Q: A lysine sits on a strand near the target's N terminus, its long, charged side chain flanked in sequence by valine and phenylalanine. The target is a cyanophage baseplate Pam3 plug gp18 domain-containing protein from Vibrionaceae, and the binder is an antibody Fv.

The target sequence: MKVKFSFNTYYSETRVSVTLDSVGYDIELIWLDVEELWIASVYQNGRAVTEGRVVVVDMDLFGNIPNVGKLTFEGEKPNRNNIGVDCFLFYYEVSNV

The starting heavy and light chains: VH: EVQLVESGGGLIQPGGSLRLSCAASGFTFSSSDMSWVRQAPGKGLEWVSVIDSKGNIYYADSVKGRFTISRDNSKNTLYLQMSSLRAEDTAVYYCAREVNFNMVYWGQGTMVTVSS VL: DIQMTQSPFTLSASVGDRVTITCRASQSIFGDLNWYQQKPGKAPKLLIYAMGKLQSGVPSRFSGSESGTDFTLTISSLQPEDFATYYCQQDFMYPWTFGQGTKVEIK

The two are predicted to dock like this:
């Protein structure tokens, strides 16, 4: 399974709740005005899976977790305005490895 | 100008095999995600398969194990190899070019009829 | 798989009418819903894509909106060329799925 996420980039903080391979996650993006970058955090049942990760393309947000899929940004370099335009968050299921 | 031209449709018996082709022009084929979508006569649209620019492949459950999507970037051609064909596979088959995950460009379709 | 339930299946309308077609997803797909128009014997044409965005070359009388898992295509003043079949389609995850279609007919 490959999942594409749309985030509302109008707001500097946005959160989506999603089920990936029958597991529920909350995914949060926060724009840091001073640093001029996005950070991402992922939660499962209120517990951080990963937290405060600088958004860069081709980095697996689940990279330290065995037996889960890949959660990664792909496309152009992230900026304040291009998430969901030409920089997308994707989830790739484990069976696609 | 973007053009997509499907070919290879026809009449085939159940259990038979058929290969569809989609000739593409007017864009960088190797960097494009390409889909097949079908429509049975008088019925709605059904997405069949995709091959992305990285070579990842996904299928609708109704065709898994029977259909194989492929591409030849040197010929700018998308293929759909169909086998173990059933009456319910009877449809017009469209190829579509995706732009940023959207099926923006469509061919005219090619008709596949599966009957005894 | 994500089921897309479209209503009505058939809609009769006159030129100038405001037309509303609805589509419901079986789960959250956020803004990842597309609308297509198809005329007999023709390939589908993309009208609306993610977050209710209007595809280039599509008249502004077409609009898309959403509330939760309910999505709406609106034609603000129906024109003669708008008599067609309309499909919603989710592109949130594979397999991509379409609604059953809504045929808009002359009243």
């Amino acid at each position: 399974m490959k999942v594409k996420f749309s985030f509302n980039t109008y707001y500097s903080e946005t959160r989506v709740s999603v089920t990936l391979d029958s597991v529920g996650y909350d995914i949060e993006l926060i724009w840091l005005d001073v640093e001029e970058l996005w950070i991402a955090s992922v939660y499962q049942n209120g517990r951080a899976v990963t937290e405060g990760r600088v958004v860069v393309v081709d980095m697996d947000l689940f990279g330290n977790i065995p037996n889960v899929g890949k959660l990664t940004f792909e496309g152009e370099k992230p900026n304040r305005n291009n998430i969901g335009v030409d920089c997308f968050l994707f989830y790739y299921e484990v069976s696609n490895v | 100008e973007v053009q997509l031209v499907e070919s290879g449709g026809g009449l085939i018996q159940p259990g038979g095999s058929l290969r569809l082709s989609c000739a593409a022009s007017g864009f960088t084929f190797s960097s494009s995600d390409m889909s097949w979508v079908r429509q049975a006569p008088g019925k709605g649209l059904e997405w069949v398969s995709v091959i992305d620019s990285k070579g990842n492949i996904y299928y609708a459950d109704s065709v898994k194990g029977r259909f194989t999507i492929s591409r030849d970037n040197s010929k700018n051609t998308l293929y759909l190899q169909m086998s173990s064909l059933r009456a319910e596979d009877t449809a017009v088959y469209y190829c579509a070019r995706e732009v940023n995950f959207n099926m923006v460009y469509w061919g005219q379709g090619t008709m596949v009829t599966v009957s005894s | 798989d994500i089921q897309m339930t479209q209503s009505p299946f058939t809609l009769s309308a006159s030129v100038g009418d405001r037309v509303t077609i609805t589509c419901r997803a079986s789960q959250s797909i956020f803004g990842d819903l597309n609308w297509y128009q198809q005329k007999p014997g023709k390939a589908p044409k993309l009208l609306i894509y993610a977050m209710g965005k209007l595809q280039s070359g599509v008249p502004s009388r077409f609009s898309g909106s959403e509330s939760g898992t309910d999505f709406t295509l609106t034609i603000s003043s129906l024109q003669p060329e708008d008599f067609a079949t309309y499909y919603c389609q989710q592109d949130f995850m594979y397999p991509w799925t379409f609604g059953q279609g809504t045929k808009v007919e002359i009243k």

How should I read the comparisons?

A: All structures and outcomes here are computed predictions, and none is a laboratory measurement. Each mutant is built on and compared with the baseline, the best design so far. Numbering is sequential along each chain.

Q: Take light D to Y at position 32, D to A at position 91 and Y to W at position 94. Do they together compromise binding?

A: Yes, predicted binding suffers. Neither the start nor this CDR-L1 and CDR-L3 mutant can be placed reliably on the target, so contacts offer no explanation.

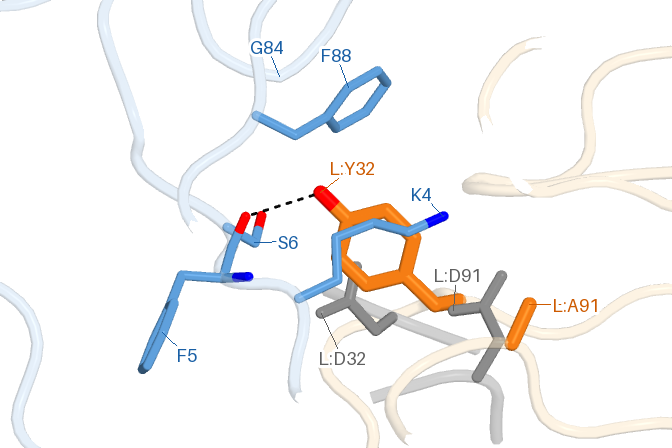
Light D to Y at position 32 and D to A at position 91, with old side chains gray, new ones orange and target residues, including K4 and F88, blue. The close-ups each come from a single predicted structure, whose polar contacts are dashed; the text counts only contacts that most of the models share.

Q: Is heavy Y to H at position 58, in CDR-H2, tolerated without loss of affinity?

A: No, predicted affinity is lost. Histidine has a smaller, more polar ring, but with both poses uncertain, the cause stays open.

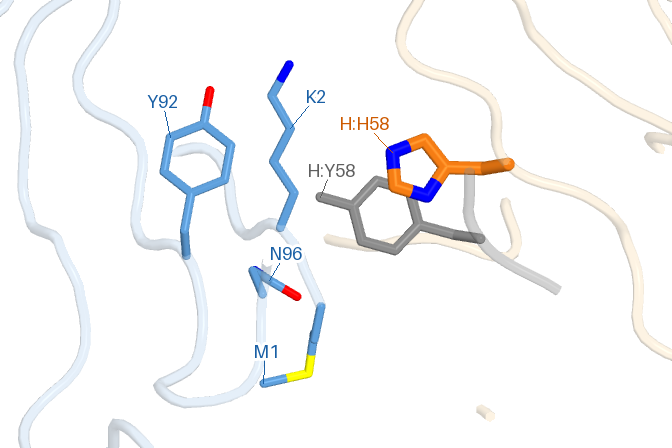
Heavy Y to H at position 58, with target M1, K2, Y92 and N96.

Q: What is the expected affinity change for heavy N to A at position 100, in CDR-H3?

A: A decrease is expected. An amide is removed, but there is no dependable pose to show what it touches. The start remains the baseline.

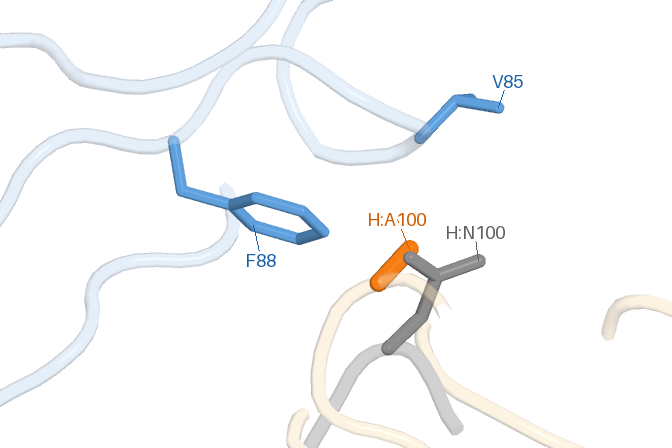
Heavy N to A at position 100, with target V85 and F88.

Q: Does binding rise after light F to L at position 30, in CDR-L1?

A: Yes, predicted binding rises sharply, and this becomes the baseline. A well-defined pose emerges, with light L30 resting against target F5, V16 and V18. Both side chains are hydrophobic, so the smaller, branched leucine probably fits this patch better than a rigid ring.

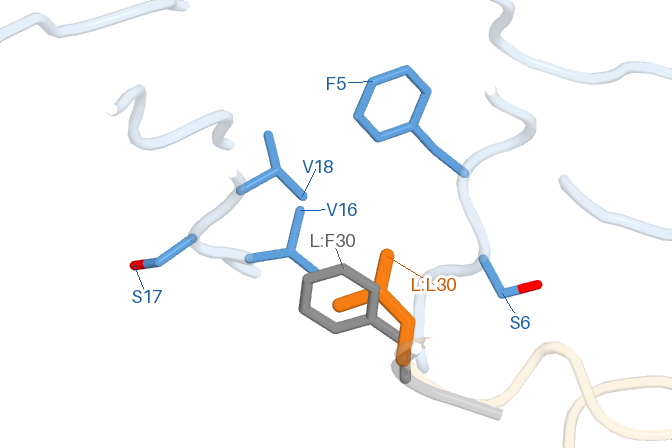
Light F to L at position 30, with target F5, V16 and V18.

Q: What consequence does heavy F to R at position 101, in CDR-H3, have for binding?

A: Modelled binding becomes weaker. Arginine lies against target K4 and F90, as phenylalanine does, but brings a positive charge close to target K2. Repulsion is the likely cost.

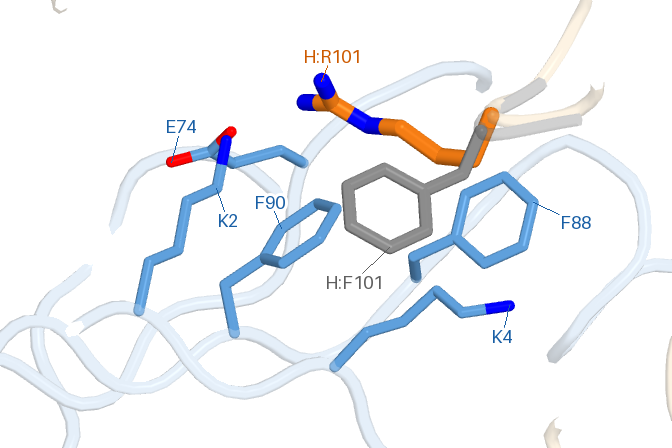
Heavy F to R at position 101, with target K2, K4 and F90.

Q: Does light D to W at position 32 enhance affinity over the baseline?

A: No, predicted affinity is greatly diminished. Light D32 forms a salt bridge with target K4 and a hydrogen bond to target S6. Tryptophan trades these for hydrogen bonds to the target backbone and broad contact reaching target G84 and F88. Meanwhile light L30 loses target V18 and heavy F101 loses target K4, suggesting that the bulky ring unsettles the surrounding fit.

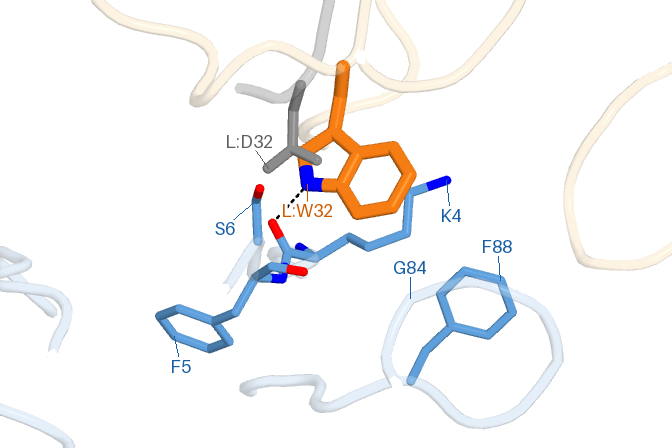
Light D to W at position 32, with target K4, S6, G84 and F88.

Q: Do light L to S at position 30, D to N at position 32 and M to Q at position 93 compromise binding?

A: Yes, computed binding weakens. Light S30 abandons leucine's hydrophobic patch, and light Q93 only grazes target M1 and V3, where methionine nestles. Light N32 keeps the hydrogen bond to target S6 but loses the salt bridge to target K4. Any of these losses could matter, despite a new salt bridge between heavy D33 and target K2.

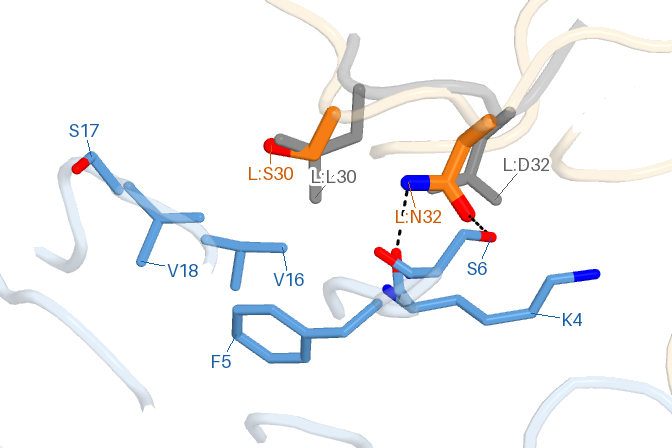
Light L to S at position 30 and D to N at position 32, with target K4, F5, S6 and V18.

Q: Is light D to R at position 91, in CDR-L3, tolerated?

A: No, much of the predicted affinity is lost. Light D91 forms a salt bridge with target K4, whereas the mutant has no reliable pose. Reversing the charge plausibly turns attraction into repulsion.

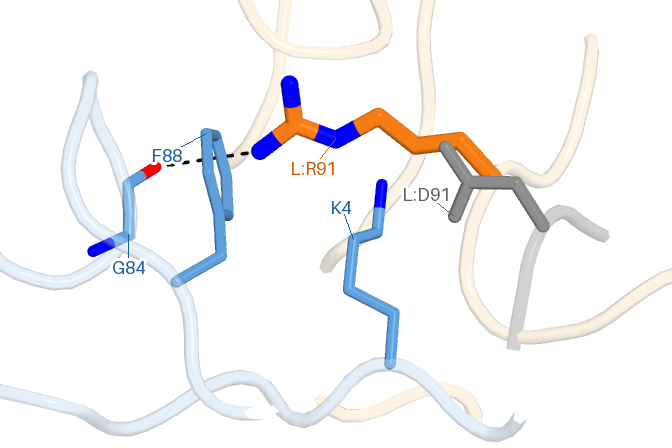
Light D to R at position 91, with target K4, G84 and F88.

Q: What affinity change is expected for light G to K at position 31, in CDR-L1?

A: A large predicted decrease. Light G31 just brushes target S6, and with lysine the pose becomes uncertain. A long, charged side chain may be hard to accommodate here, though contacts cannot confirm that.

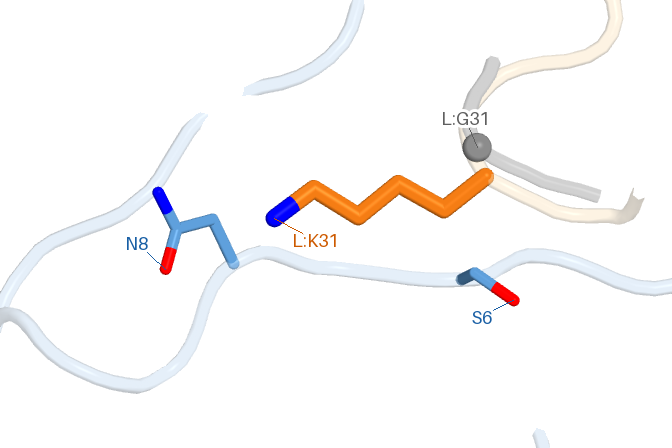
Light G to K at position 31, with target S6 and N8.

Q: Does binding rise after light A to G at position 50, in CDR-L2?

A: No, predicted binding stays about flat. Alanine skims target K4 and S6, while glycine makes no lasting contact, so the methyl group seems to add little. The baseline keeps alanine.

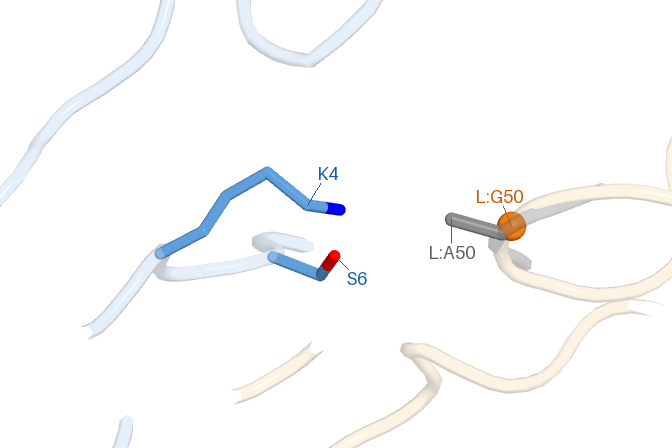
Light A to G at position 50, with target K4 and S6.

Q: What does heavy Y to D at position 58 do to binding?

A: Predicted binding becomes weaker. The tyrosine lies against target K2, whereas aspartate scarcely reaches target M1. The salt bridge from heavy D52 to target K2 also disappears. An acid near lysine sounds attractive, but the large ring apparently does more by supporting that lysine.

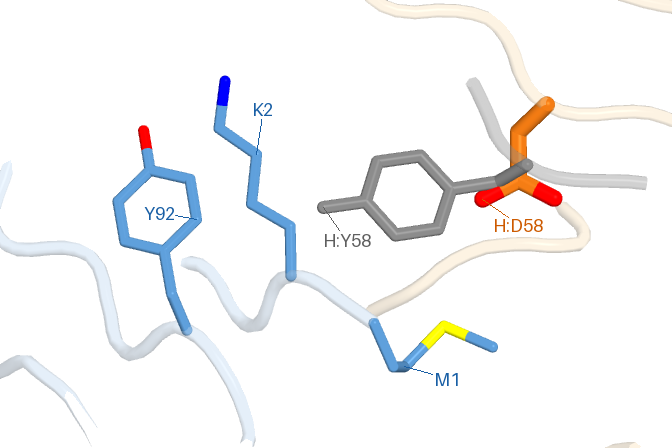
Heavy Y to D at position 58, with target M1, K2 and Y92.

Q: Does heavy K to H at position 54, in CDR-H2, enhance affinity?

A: No, computed affinity is comparable. Heavy K54 forms a salt bridge with target E74, and histidine has no persistent contact, so that pairing appears dispensable. Lysine stays.

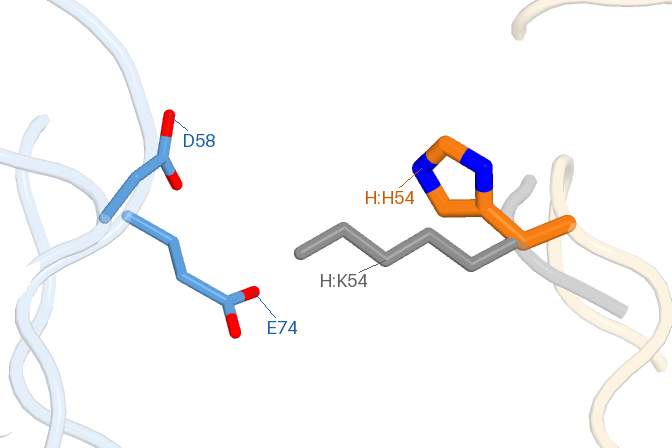
Heavy K to H at position 54, with target D58 and E74.

Q: Does heavy F to M at position 101 compromise binding?

A: No, it is a predicted improvement and is carried forward. Methionine keeps contact with target K4 and F90 and adds target F88, although heavy N100 loses a hydrogen bond to the backbone of target V85. A flexible, uncharged chain probably follows this aromatic surface better, without arginine's repulsion.

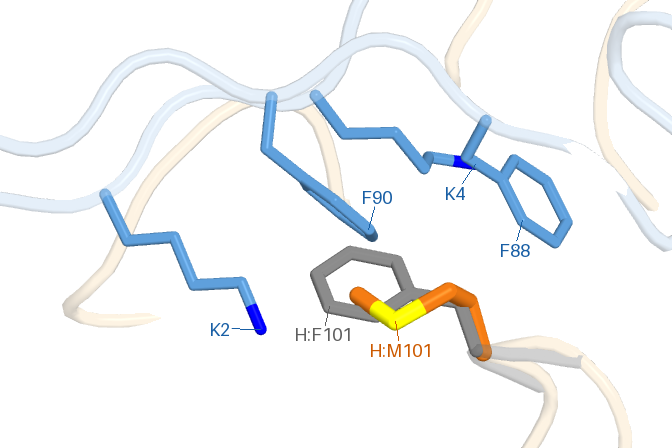
Heavy F to M at position 101, with target K4, F88 and F90.

Q: Is heavy D to E at position 52, in CDR-H2, tolerated?

A: Yes, and predicted affinity even improves, making this the baseline. Glutamate keeps the salt bridge with target K2 and also lies against that residue, while heavy K54 gains a hydrogen bond to target Y92. The extra methylene seems to give the same charge a better reach.

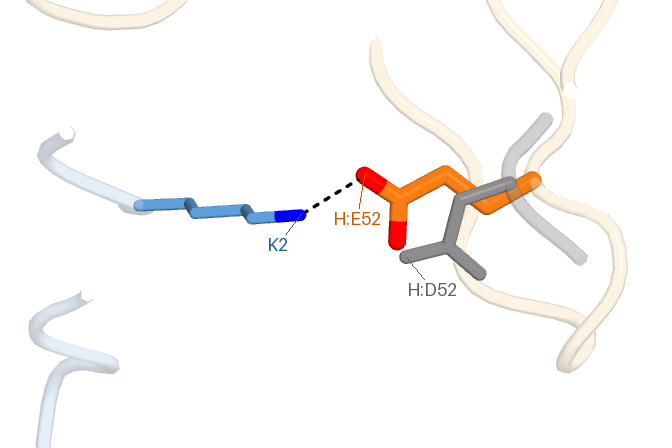
Heavy D to E at position 52, with target K2.

Q: What change is expected from heavy T to K at position 28, with light G to S at position 31 and D to L at position 32?

A: A decrease in predicted affinity. Heavy position 28, in CDR-H1, has no stable target contact either way, and light S31 loses glycine's faint touch on target S6. Light L32 exchanges aspartate's salt bridge and hydrogen bond for packing against target K4, F5 and S6. Heavy M101 also loses target F88. No single substitution can be blamed.

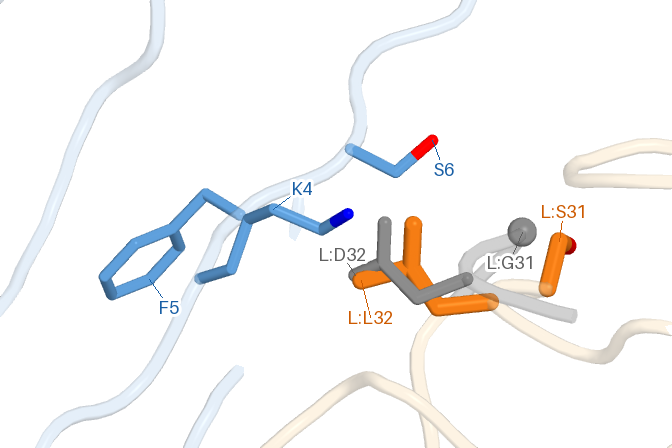
Light G to S at position 31 and D to L at position 32, with target K4, F5 and S6.

Q: Does binding rise after light G to S at position 31, D to L at position 32 and W to F at position 96?

A: Yes, modelled binding rises, and all three enter the baseline. Light L32 again covers target K4, F5 and S6. Light S31 makes no lasting contact, nor does either residue at light position 96, in CDR-L3. Elsewhere, heavy Y58 gains target M1, heavy M101 swaps target F88 for K2, and the heavy N100 backbone hydrogen-bonds to target K4.

The contrast with the previous mutant could come from adding light F96, keeping heavy T28, or both. Any such effect is presumably indirect.

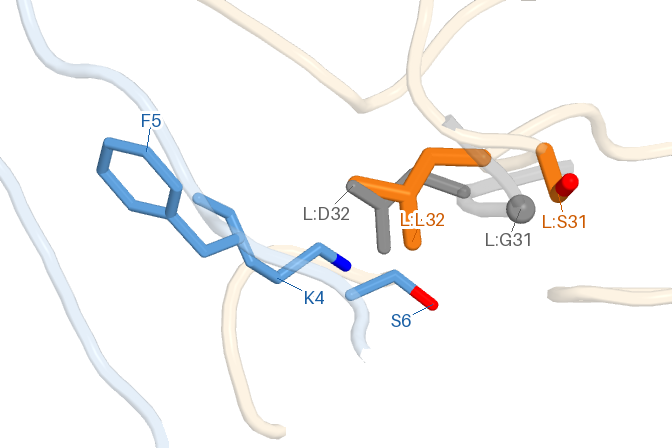
Light G to S at position 31 and D to L at position 32, beside target K4, F5 and S6.

Q: What consequence does light D to N at position 91 have?

A: Predicted binding becomes much weaker. The salt bridge to target K4 gives way to a glancing contact, and light L32 loses target F5. Asparagine is about the size of aspartate, so charge is probably what matters, perhaps especially with no acid left at light position 32.

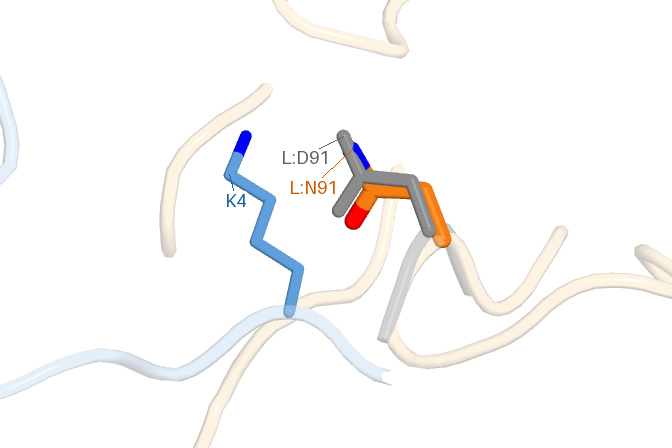
Light D to N at position 91, with target K4.

Q: Is affinity enhanced when light D to N at position 91 comes with light F to R at position 92 and Y to P at position 94?

A: No, predicted affinity is greatly diminished, and the pose changes. In the baseline, light D91 pairs with target K4, while light F92 and Y94 form backbone-to-backbone hydrogen bonds with target K4 and K2. The mutant loop instead meets target D26, N45 and G46. Losing the acid and introducing proline, which has no backbone NH to donate, could both undermine the original pairing, but their effects cannot be separated from arginine's.

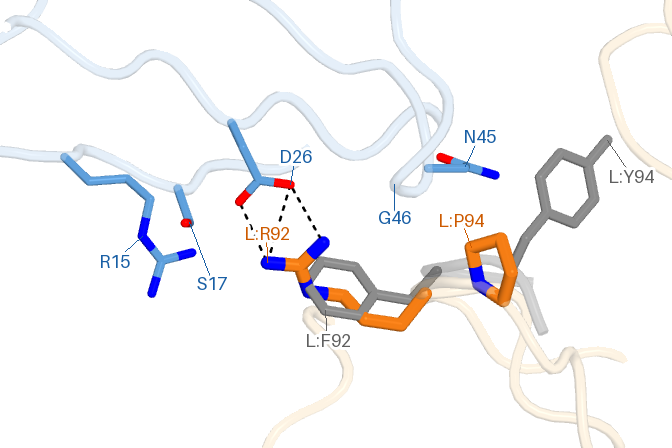
Light F to R at position 92 and Y to P at position 94, with the old binder laid onto the new pose beside target D26, N45 and G46.

Q: Which design is best overall?

A: It carries heavy E52 and M101 with light L30, S31, L32 and F96. It is predicted to bind far better than the start, with a confidently modelled interface.

Its sequences: VH: EVQLVESGGGLIQPGGSLRLSCAASGFTFSSSDMSWVRQAPGKGLEWVSVIESKGNIYYADSVKGRFTISRDNSKNTLYLQMSSLRAEDTAVYYCAREVNMNMVYWGQGTMVTVSS VL: DIQMTQSPFTLSASVGDRVTITCRASQSILSLLNWYQQKPGKAPKLLIYAMGKLQSGVPSRFSGSESGTDFTLTISSLQPEDFATYYCQQDFMYPFTFGQGTKVEIK

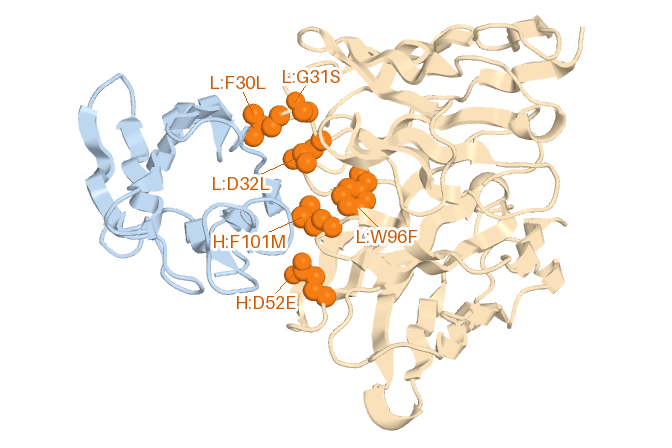
The whole final complex, with the target pale blue, the binder pale orange and side chains that differ from the start as orange spheres.

Q: What does this target want from a binder?

A: The predictions favor well-placed acids for its N-terminal lysines: aspartate at light 91 for target K4, and glutamate at heavy 52 for target K2, supported by tyrosine at heavy 58. Light F92 and Y94 pair with the backbone of that strand, while light M93 covers target M1 and V3.

Around these, they favor medium-sized hydrophobic side chains: leucine at light 30 against target F5, V16 and V18, and methionine at heavy 101 against target K4 and F90. Leucine at light 32 is supported only in combination.

They disfavor positive charge at light 31, light 91 or heavy 101, a neutral amide at light 91, bulky rings at light 30 or 32, and trading heavy Y58 for a smaller polar residue.